# A Minibinder Against a DUF2190 Family Protein

Our starting design is a 72-residue minibinder that sets three helices against loops of its target, a DUF2190 family protein.

Target: MLNNPQTSYVQRGESIDFKNNGASDIKSDSVVSLGTRIGISGCDIPVGAVGSVHVIGVYNLPAVNTEAFTVGQAVYWKDNALTATETGAIPAGWVVEAKATAGTRAKVKIG

Starting binder: SMVSRLSPKDQDEFNRFMRSFNKELAALGSRRARRAFIEESLSNLSELYEETKDPDERLGIEARKERVRAHQ

Predicted complex (target, then binder):
């Protein structure tokens, strides 16, 4: 038996409104955990405030300096850096440009 | 050696770096490509060194640079 739930358009969805319920202020251009994915803050978001968080796009993020990444590789966010290790980390997205082992940043498609 | 002076944690990071670096190097088929990759790696490590303030972390970066230079 099918129910016909109604829906409506809200927004394009490349960014969302996010309330900072954490213990410290969020600086602009910071990685924000959304639990099972990450976003990037679009502004400073003080504790208790609502601010814009980007959830789709390619971003240049800090990465471990002990691993190489290849194009298309899934990467995860842990300890303020991207890693190929999924355990204990938050899914970030996938790499759009190879990262050499000694590199400290990677370009990642989130969302 | 430089590596033996590192903490156990920093030795582990050194070993992970070298495993990943050696895998990348082994995948390169020409002397020119290998040379360019080594030079790029040294440049990245030098930038990392300049951004790093902790002397113990700096020692780990120098150990990596020493080992990478050995492939030149």
């Amino acid at each position: 038996m099918l129910n016909n739930p109604q829906t409506s358009y809200v927004q394009r969805g490349e960014s969302i409104d996010f309330k900072n319920n954490g213990a410290s202020d969020i600086k602009s251009d910071s990685v924000v955990s959304l639990g099972t994915r990450i976003g990037i803050s679009g502004c400073d978001i003080p504790v208790g405030a609502v601010g814009s968080v980007h959830v789709i796009g390619v971003y240049n993020l800090p990465a471990v300096n002990t691993e190489a990444f290849t194009v298309g590789q899934a990467v995860y966010w842990k300890d303020n850096a991207l890693t190929a290790t999924e355990t204990g980390a938050i899914p970030a997205g996938w790499v759009v440009e190879a990262k050499a082992t000694a590199g400290t940043r990677a370009k990642v498609k989130i969302g | 050696s430089m590596v033996s002076r590192l903490s156990p944690k920093d030795q582990d990071e050194f070993n992970r770096f070298m495993r990943s670096f050696n895998k990348e190097l082994a995948a390169l088929g020409s002397r020119r490509a290998r040379r360019a990759f080594i030079e790029e790696s040294l440049s990245n490590l030098s930038e990392l060194y300049e951004e790093t303030k902790d002397p113990d972390e700096r020692l780990g970066i120098e150990a990596r640079k020493e080992r990478v230079r050995a492939h030149q």

From helix 1, Phe17 rests on target Thr66, Thr101 and Ala102, while binder Ser20 and Glu24 hydrogen-bond to target Thr101. Helix 2 lies against target Ala102 and Asn65, and helix 3 also reaches that asparagine. Every structure and effect described here comes from computation, not measurement.

## 1. N44D

Binder Asn44, on helix 2, rests against target Ala102. How does N44D affect the thermodynamic favourability of binding?

Prediction: It is essentially unaffected. Aspartate keeps the contact, probably because it is similar in size and shape. The starting design remains the current lead.

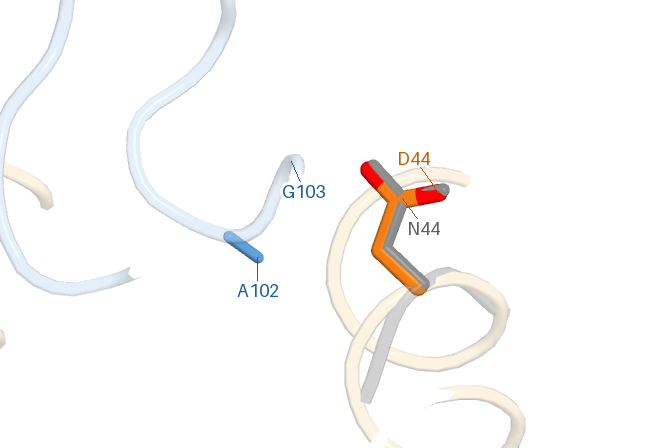
N44D beside target Ala102 and Gly103, with the old side chain gray, the new one orange and target residues blue. Only one of the repeated predictions is pictured each time, with dashes for its possible hydrogen bonds; the text counts only contacts that most of the models share.

## 2. A33K

Binder Ala33, on helix 2, has no consistent contact with the target. Does the A33K variant hold on as well as the current lead?

Prediction: Yes, about as well. Lysine finds no lasting partner either, which likely explains the indifference. We keep alanine.

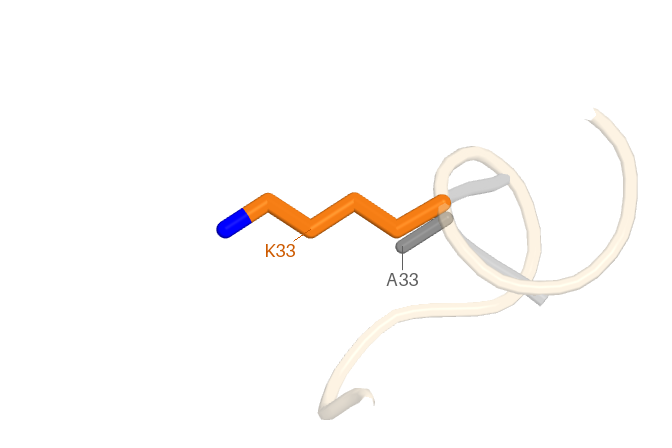
A33K, with no target residue near enough to draw.

## 3. E24W

Binder Glu24 touches target Ala68 and Ala100 and hydrogen-bonds to both the backbone and side chain of Thr101. Would E24W leave the design binding any differently?

Prediction: Yes, far more weakly. No reliable bound arrangement emerges. Tryptophan is bulky and cannot accept hydrogen bonds as glutamate does, and either difference could be responsible.

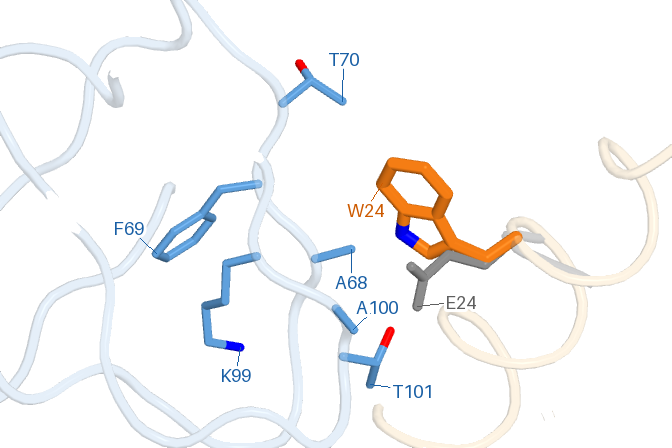
E24W overlaid on the earlier pose, near target Ala68, Ala100 and Thr101.

## 4. L48F

Binder Leu48, on helix 2, leans on target Asn65. What does L48F do to the favourability of binding?

Prediction: It goes down. Phenylalanine still meets Asn65, but binder Arg64 loses its hydrogen bond to that residue's backbone. The ring may disturb this polar corner without offering anything in return.

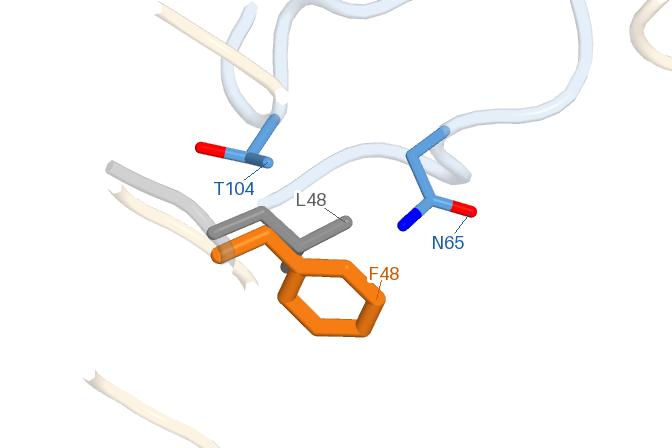
L48F beside target Asn65 and Thr104.

## 5. E13L, N44D and L48Y

Binder Glu13, on helix 1, grazes target Thr66, while binder Asn44 and Leu48 touch target Ala102 and Asn65, respectively. With E13L, N44D and L48Y together, does the binder hold on as well as before?

Prediction: Yes, and even better, so this becomes the current lead. Leu13 settles against target Thr66, Asp44 adds target Gly103, and Tyr48 adds target Thr104. Binder Arg64 again loses its backbone hydrogen bond, but the broader packing may outweigh that. We cannot credit any one mutation, though N44D alone makes little difference.

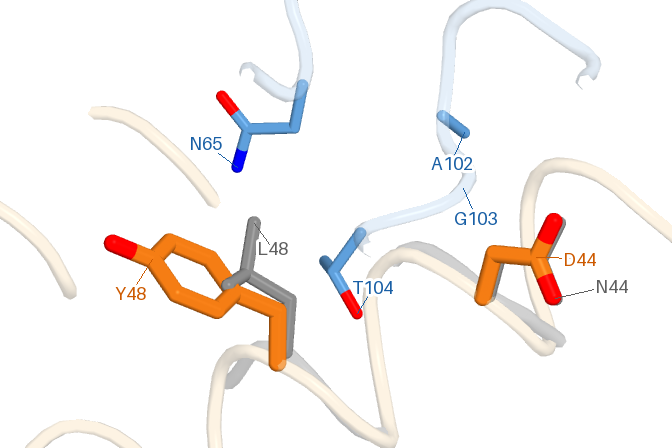
N44D and L48Y with target Asn65, Ala102, Gly103 and Thr104.

## 6. S20H

Binder Ser20 nestles against target Thr101, hydrogen-bonding to it and to the backbone of Ala68. Would the S20H variant bind any differently from the current lead?

Prediction: Yes, much more weakly. Its placement on the target becomes uncertain. Serine's small hydroxyl bridges two loops, and a histidine ring probably cannot fit the same space.

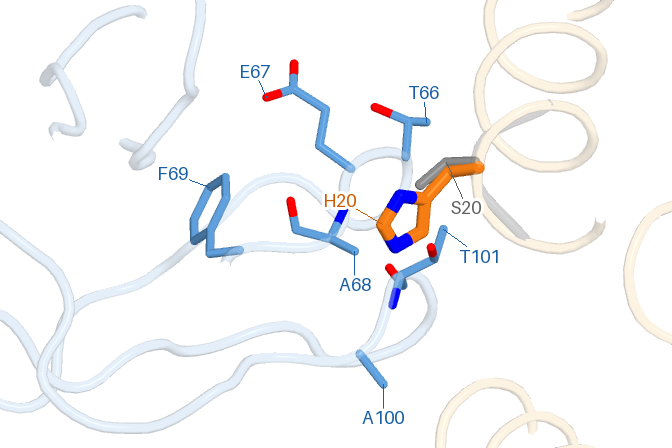
S20H overlaid on the earlier pose, with target residues including Ala68 and Thr101.

## 7. R16M

In the current lead, Arg16 on helix 1 forms a salt bridge with target Glu67. How does the favourability of binding respond to R16M?

Prediction: It falls. Methionine lies against target Thr66, but this uncharged contact apparently does not repay the lost ion pair.

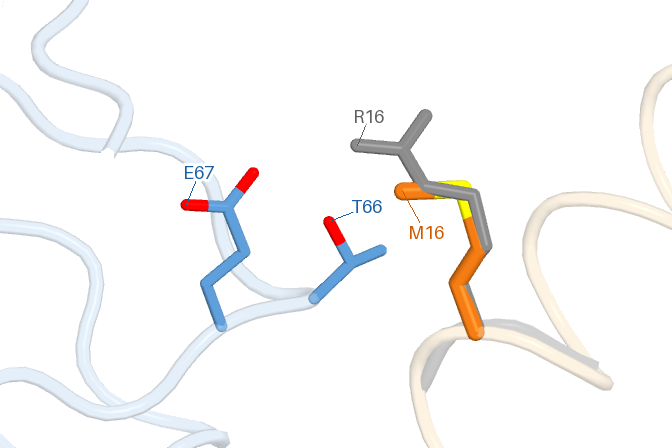
R16M beside target Thr66 and Glu67.

## 8. E24Y

Binder Glu24 still hydrogen-bonds to target Thr101, beside Ala68 and Ala100. Does the E24Y variant keep as good a hold?

Prediction: No, it holds on far less well, with no dependable docking position. Tyrosine has a hydroxyl, but its long, rigid ring probably puts that group in the wrong place to replace the carboxylate.

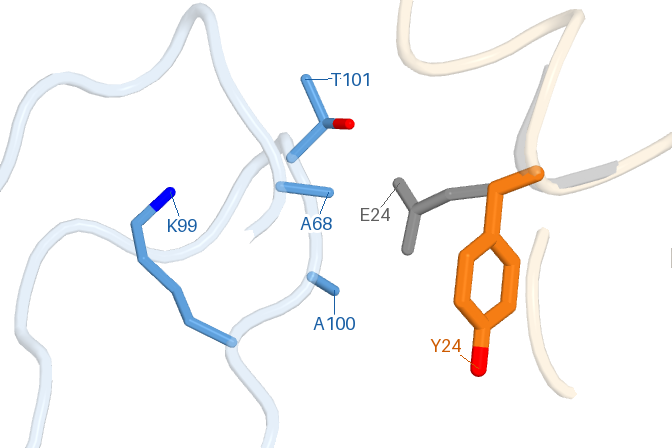
E24Y superimposed on the earlier pose, near target Ala68, Lys99, Ala100 and Thr101.

## 9. L13T, E24F and Y48S

Binder Leu13 touches target Thr66, binder Glu24 bonds to target Thr101, and binder Tyr48 spans target Asn65 and Thr104. Would combining L13T, E24F and Y48S change binding?

Prediction: Yes, it becomes far weaker. The variant cannot be placed with confidence. The other aromatic replacements make E24F a suspect, but shrinking two packing side chains may also contribute.

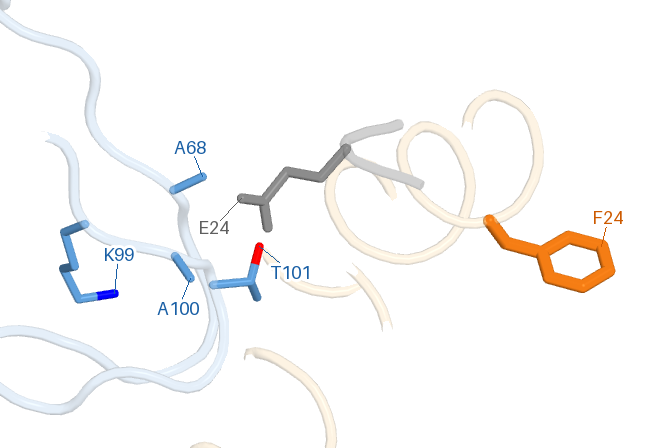
E24F overlaid on the earlier pose, near target Ala68, Lys99, Ala100 and Thr101.

## 10. S41F

Binder Ser41, on helix 2, only brushes target Ala102. How does S41F affect the favourability of binding?

Prediction: It drops sharply, and no convincing complex appears. A light contact need not mean spare room, and the ring plausibly crowds the target loop.

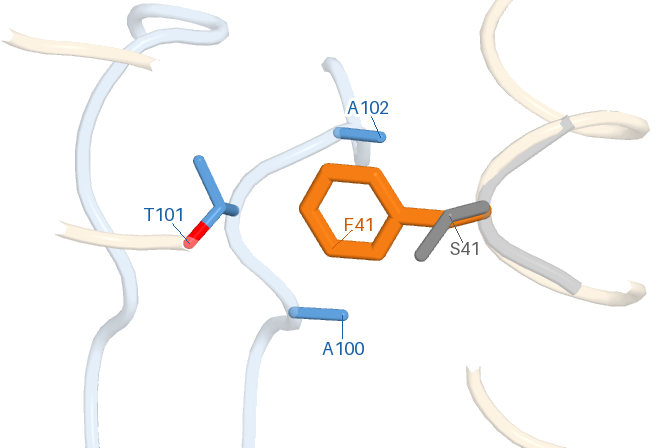
S41F superimposed on the earlier pose, beside target Ala100, Thr101 and Ala102.

## 11. F37S

Binder Phe37, also on helix 2, makes glancing contact with target Ala100. Does the F37S variant hold on as well as before?

Prediction: No, far less well. Its bound position is unresolved. So slight a contact hardly explains this; perhaps the ring supports the packing of the binder's own helices.

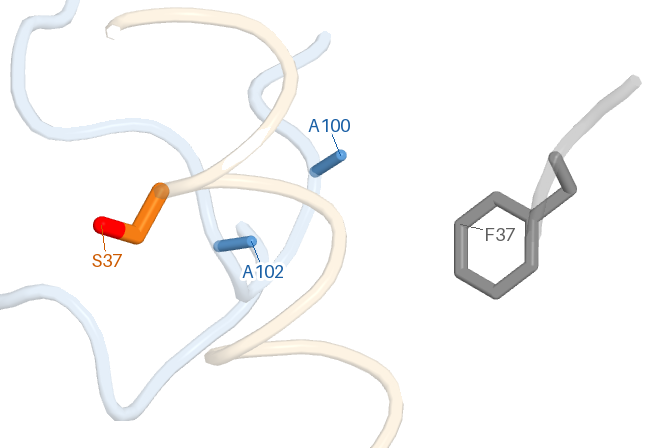
F37S overlaid on the earlier pose, near target Ala100 and Ala102.

## 12. E24Q

Binder Glu24 offers target Thr101 a charged carboxylate while touching Ala68 and Ala100. With E24Q substituting a neutral amide of similar size, would the design bind any differently?

Prediction: Yes, far more weakly. Glutamine keeps the hydrogen bonds and the Ala68 contact, losing only the packing against Ala100. That seems too little for so large an effect, so the charge itself may matter, possibly through nearby target Lys99. Every replacement tried here removes it.

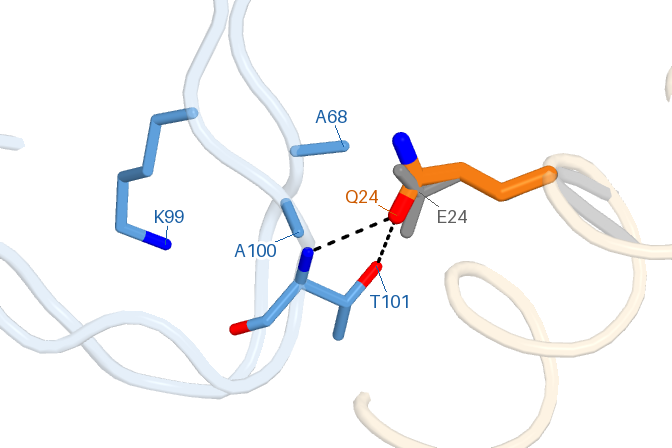
E24Q with target Ala68, Lys99, Ala100 and Thr101.

## 13. S41L

Return to binder Ser41, just within reach of target Ala102. What happens to the favourability of binding with S41L?

Prediction: It falls steeply, leaving no well-defined bound arrangement. Leucine and phenylalanine fare alike, suggesting that this position needs serine's small size, its polarity, or both.

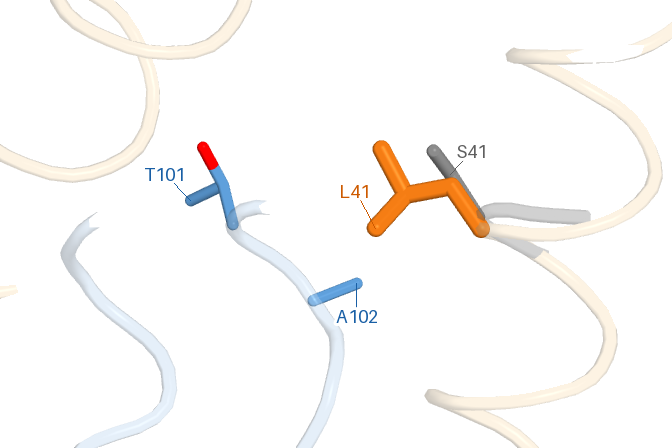
S41L overlaid on the earlier pose, beside target Thr101 and Ala102.

## 14. L25F

Binder Leu25, on helix 1, makes no sustained contact with the target. Does the L25F variant hold on as well as the current lead?

Prediction: Yes, and even better, so we carry L25F forward. Phenylalanine makes no regular contact either, so the interface offers no explanation. It might help brace the helix that presents binder Ser20 and Glu24.

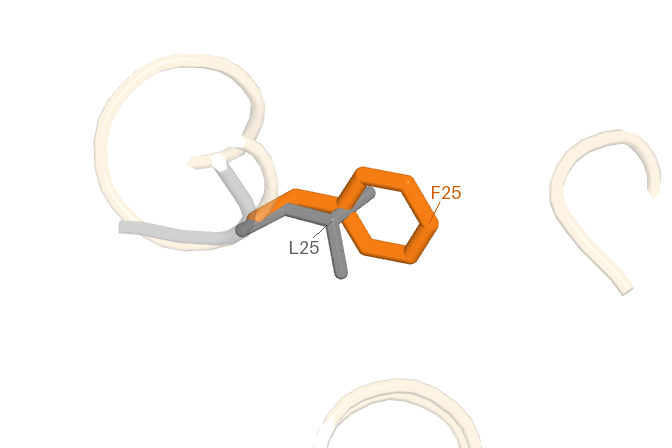
L25F, with no target residue close enough to show.

## 15. R64Q

Binder Arg64, on helix 3, hydrogen-bonds to target Asn65. Would R64Q leave the design binding any differently?

Prediction: Yes, more strongly, and this variant becomes the current lead. Glutamine keeps the hydrogen bond. Binder Phe17 gains contact with target Asn65, while binder Leu13 loses its packing against target Thr66. The shorter, neutral side chain may let the loop settle more comfortably.

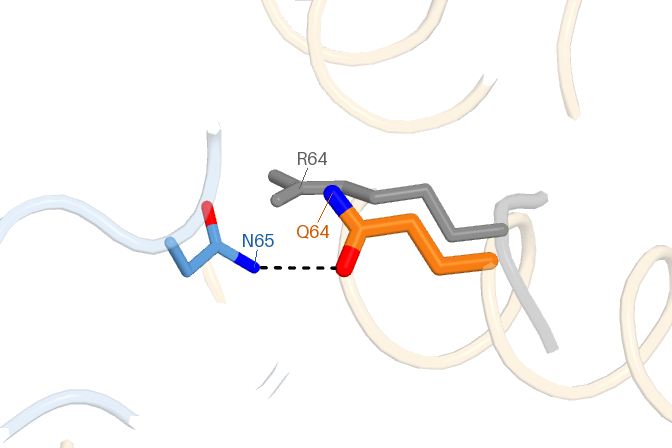
R64Q beside target Asn65.

## 16. E39A, Y48L and H71A

Binder Tyr48 lies against target Asn65 and Thr104, whereas Glu39 on helix 2 and His71 on helix 3 have no stable target partners. How do E39A, Y48L and H71A together affect the favourability of binding?

Prediction: It goes down greatly. Leucine retains both of tyrosine's partners and neither alanine engages the target, but binder Phe17 loses contact with target Asn65. Removing tyrosine may loosen this corner, although we cannot separate that from indirect effects of the alanines.

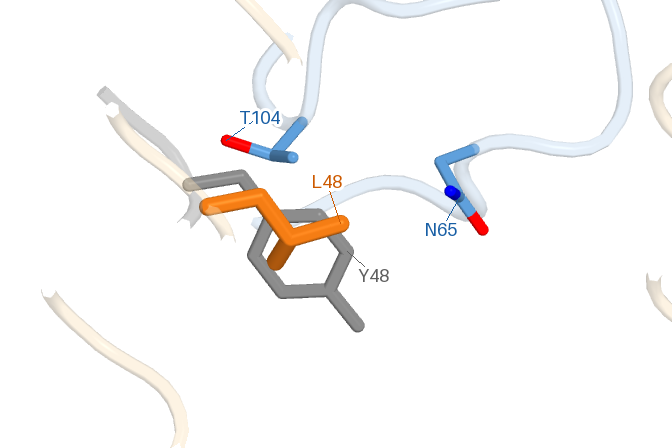
Y48L beside target Asn65 and Thr104.

## What this target wants

The best design carries E13L, L25F, N44D, L48Y and R64Q. It is predicted to bind far better than the starting design, and its interface is modelled with confidence.

Final binder: SMVSRLSPKDQDLFNRFMRSFNKEFAALGSRRARRAFIEESLSDLSEYYEETKDPDERLGIEAQKERVRAHQ

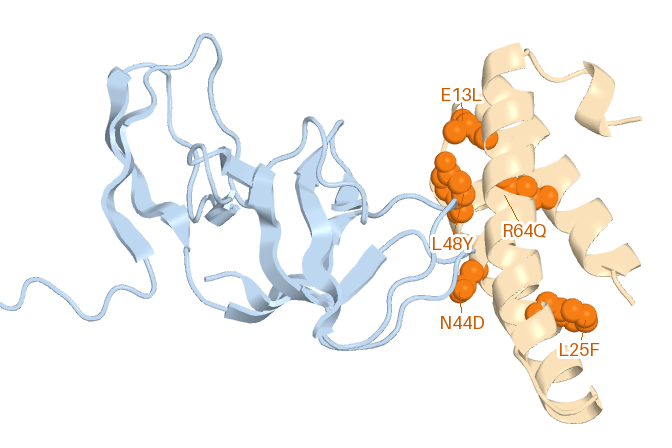
The final complex, with the target pale blue, the binder pale orange and the mutated side chains as orange spheres.

The predictions favour a binder that bridges the target's Asn65–Ala68 and Ala100–Thr104 loops. At the centre, they favour a small hydroxyl at binder position 20 and a carboxylate at 24, both hydrogen-bonding to target Thr101. Binder Phe17, Asp44 and Leu45 cover target Ala102, although positions 17 and 45 are untested and asparagine serves about equally at 44.

Around target Asn65, the preferred combination has tyrosine at binder position 48 and glutamine at 64. Arginine is favoured over methionine at 16, where it finally hydrogen-bonds to target Thr66. Phenylalanine is favoured at 25 and 37 despite little or no target contact.

Above all, the predictions argue against adding bulk at binder positions 20 and 41, removing the negative charge at 24, or trading the ring at 37 for a small polar side chain.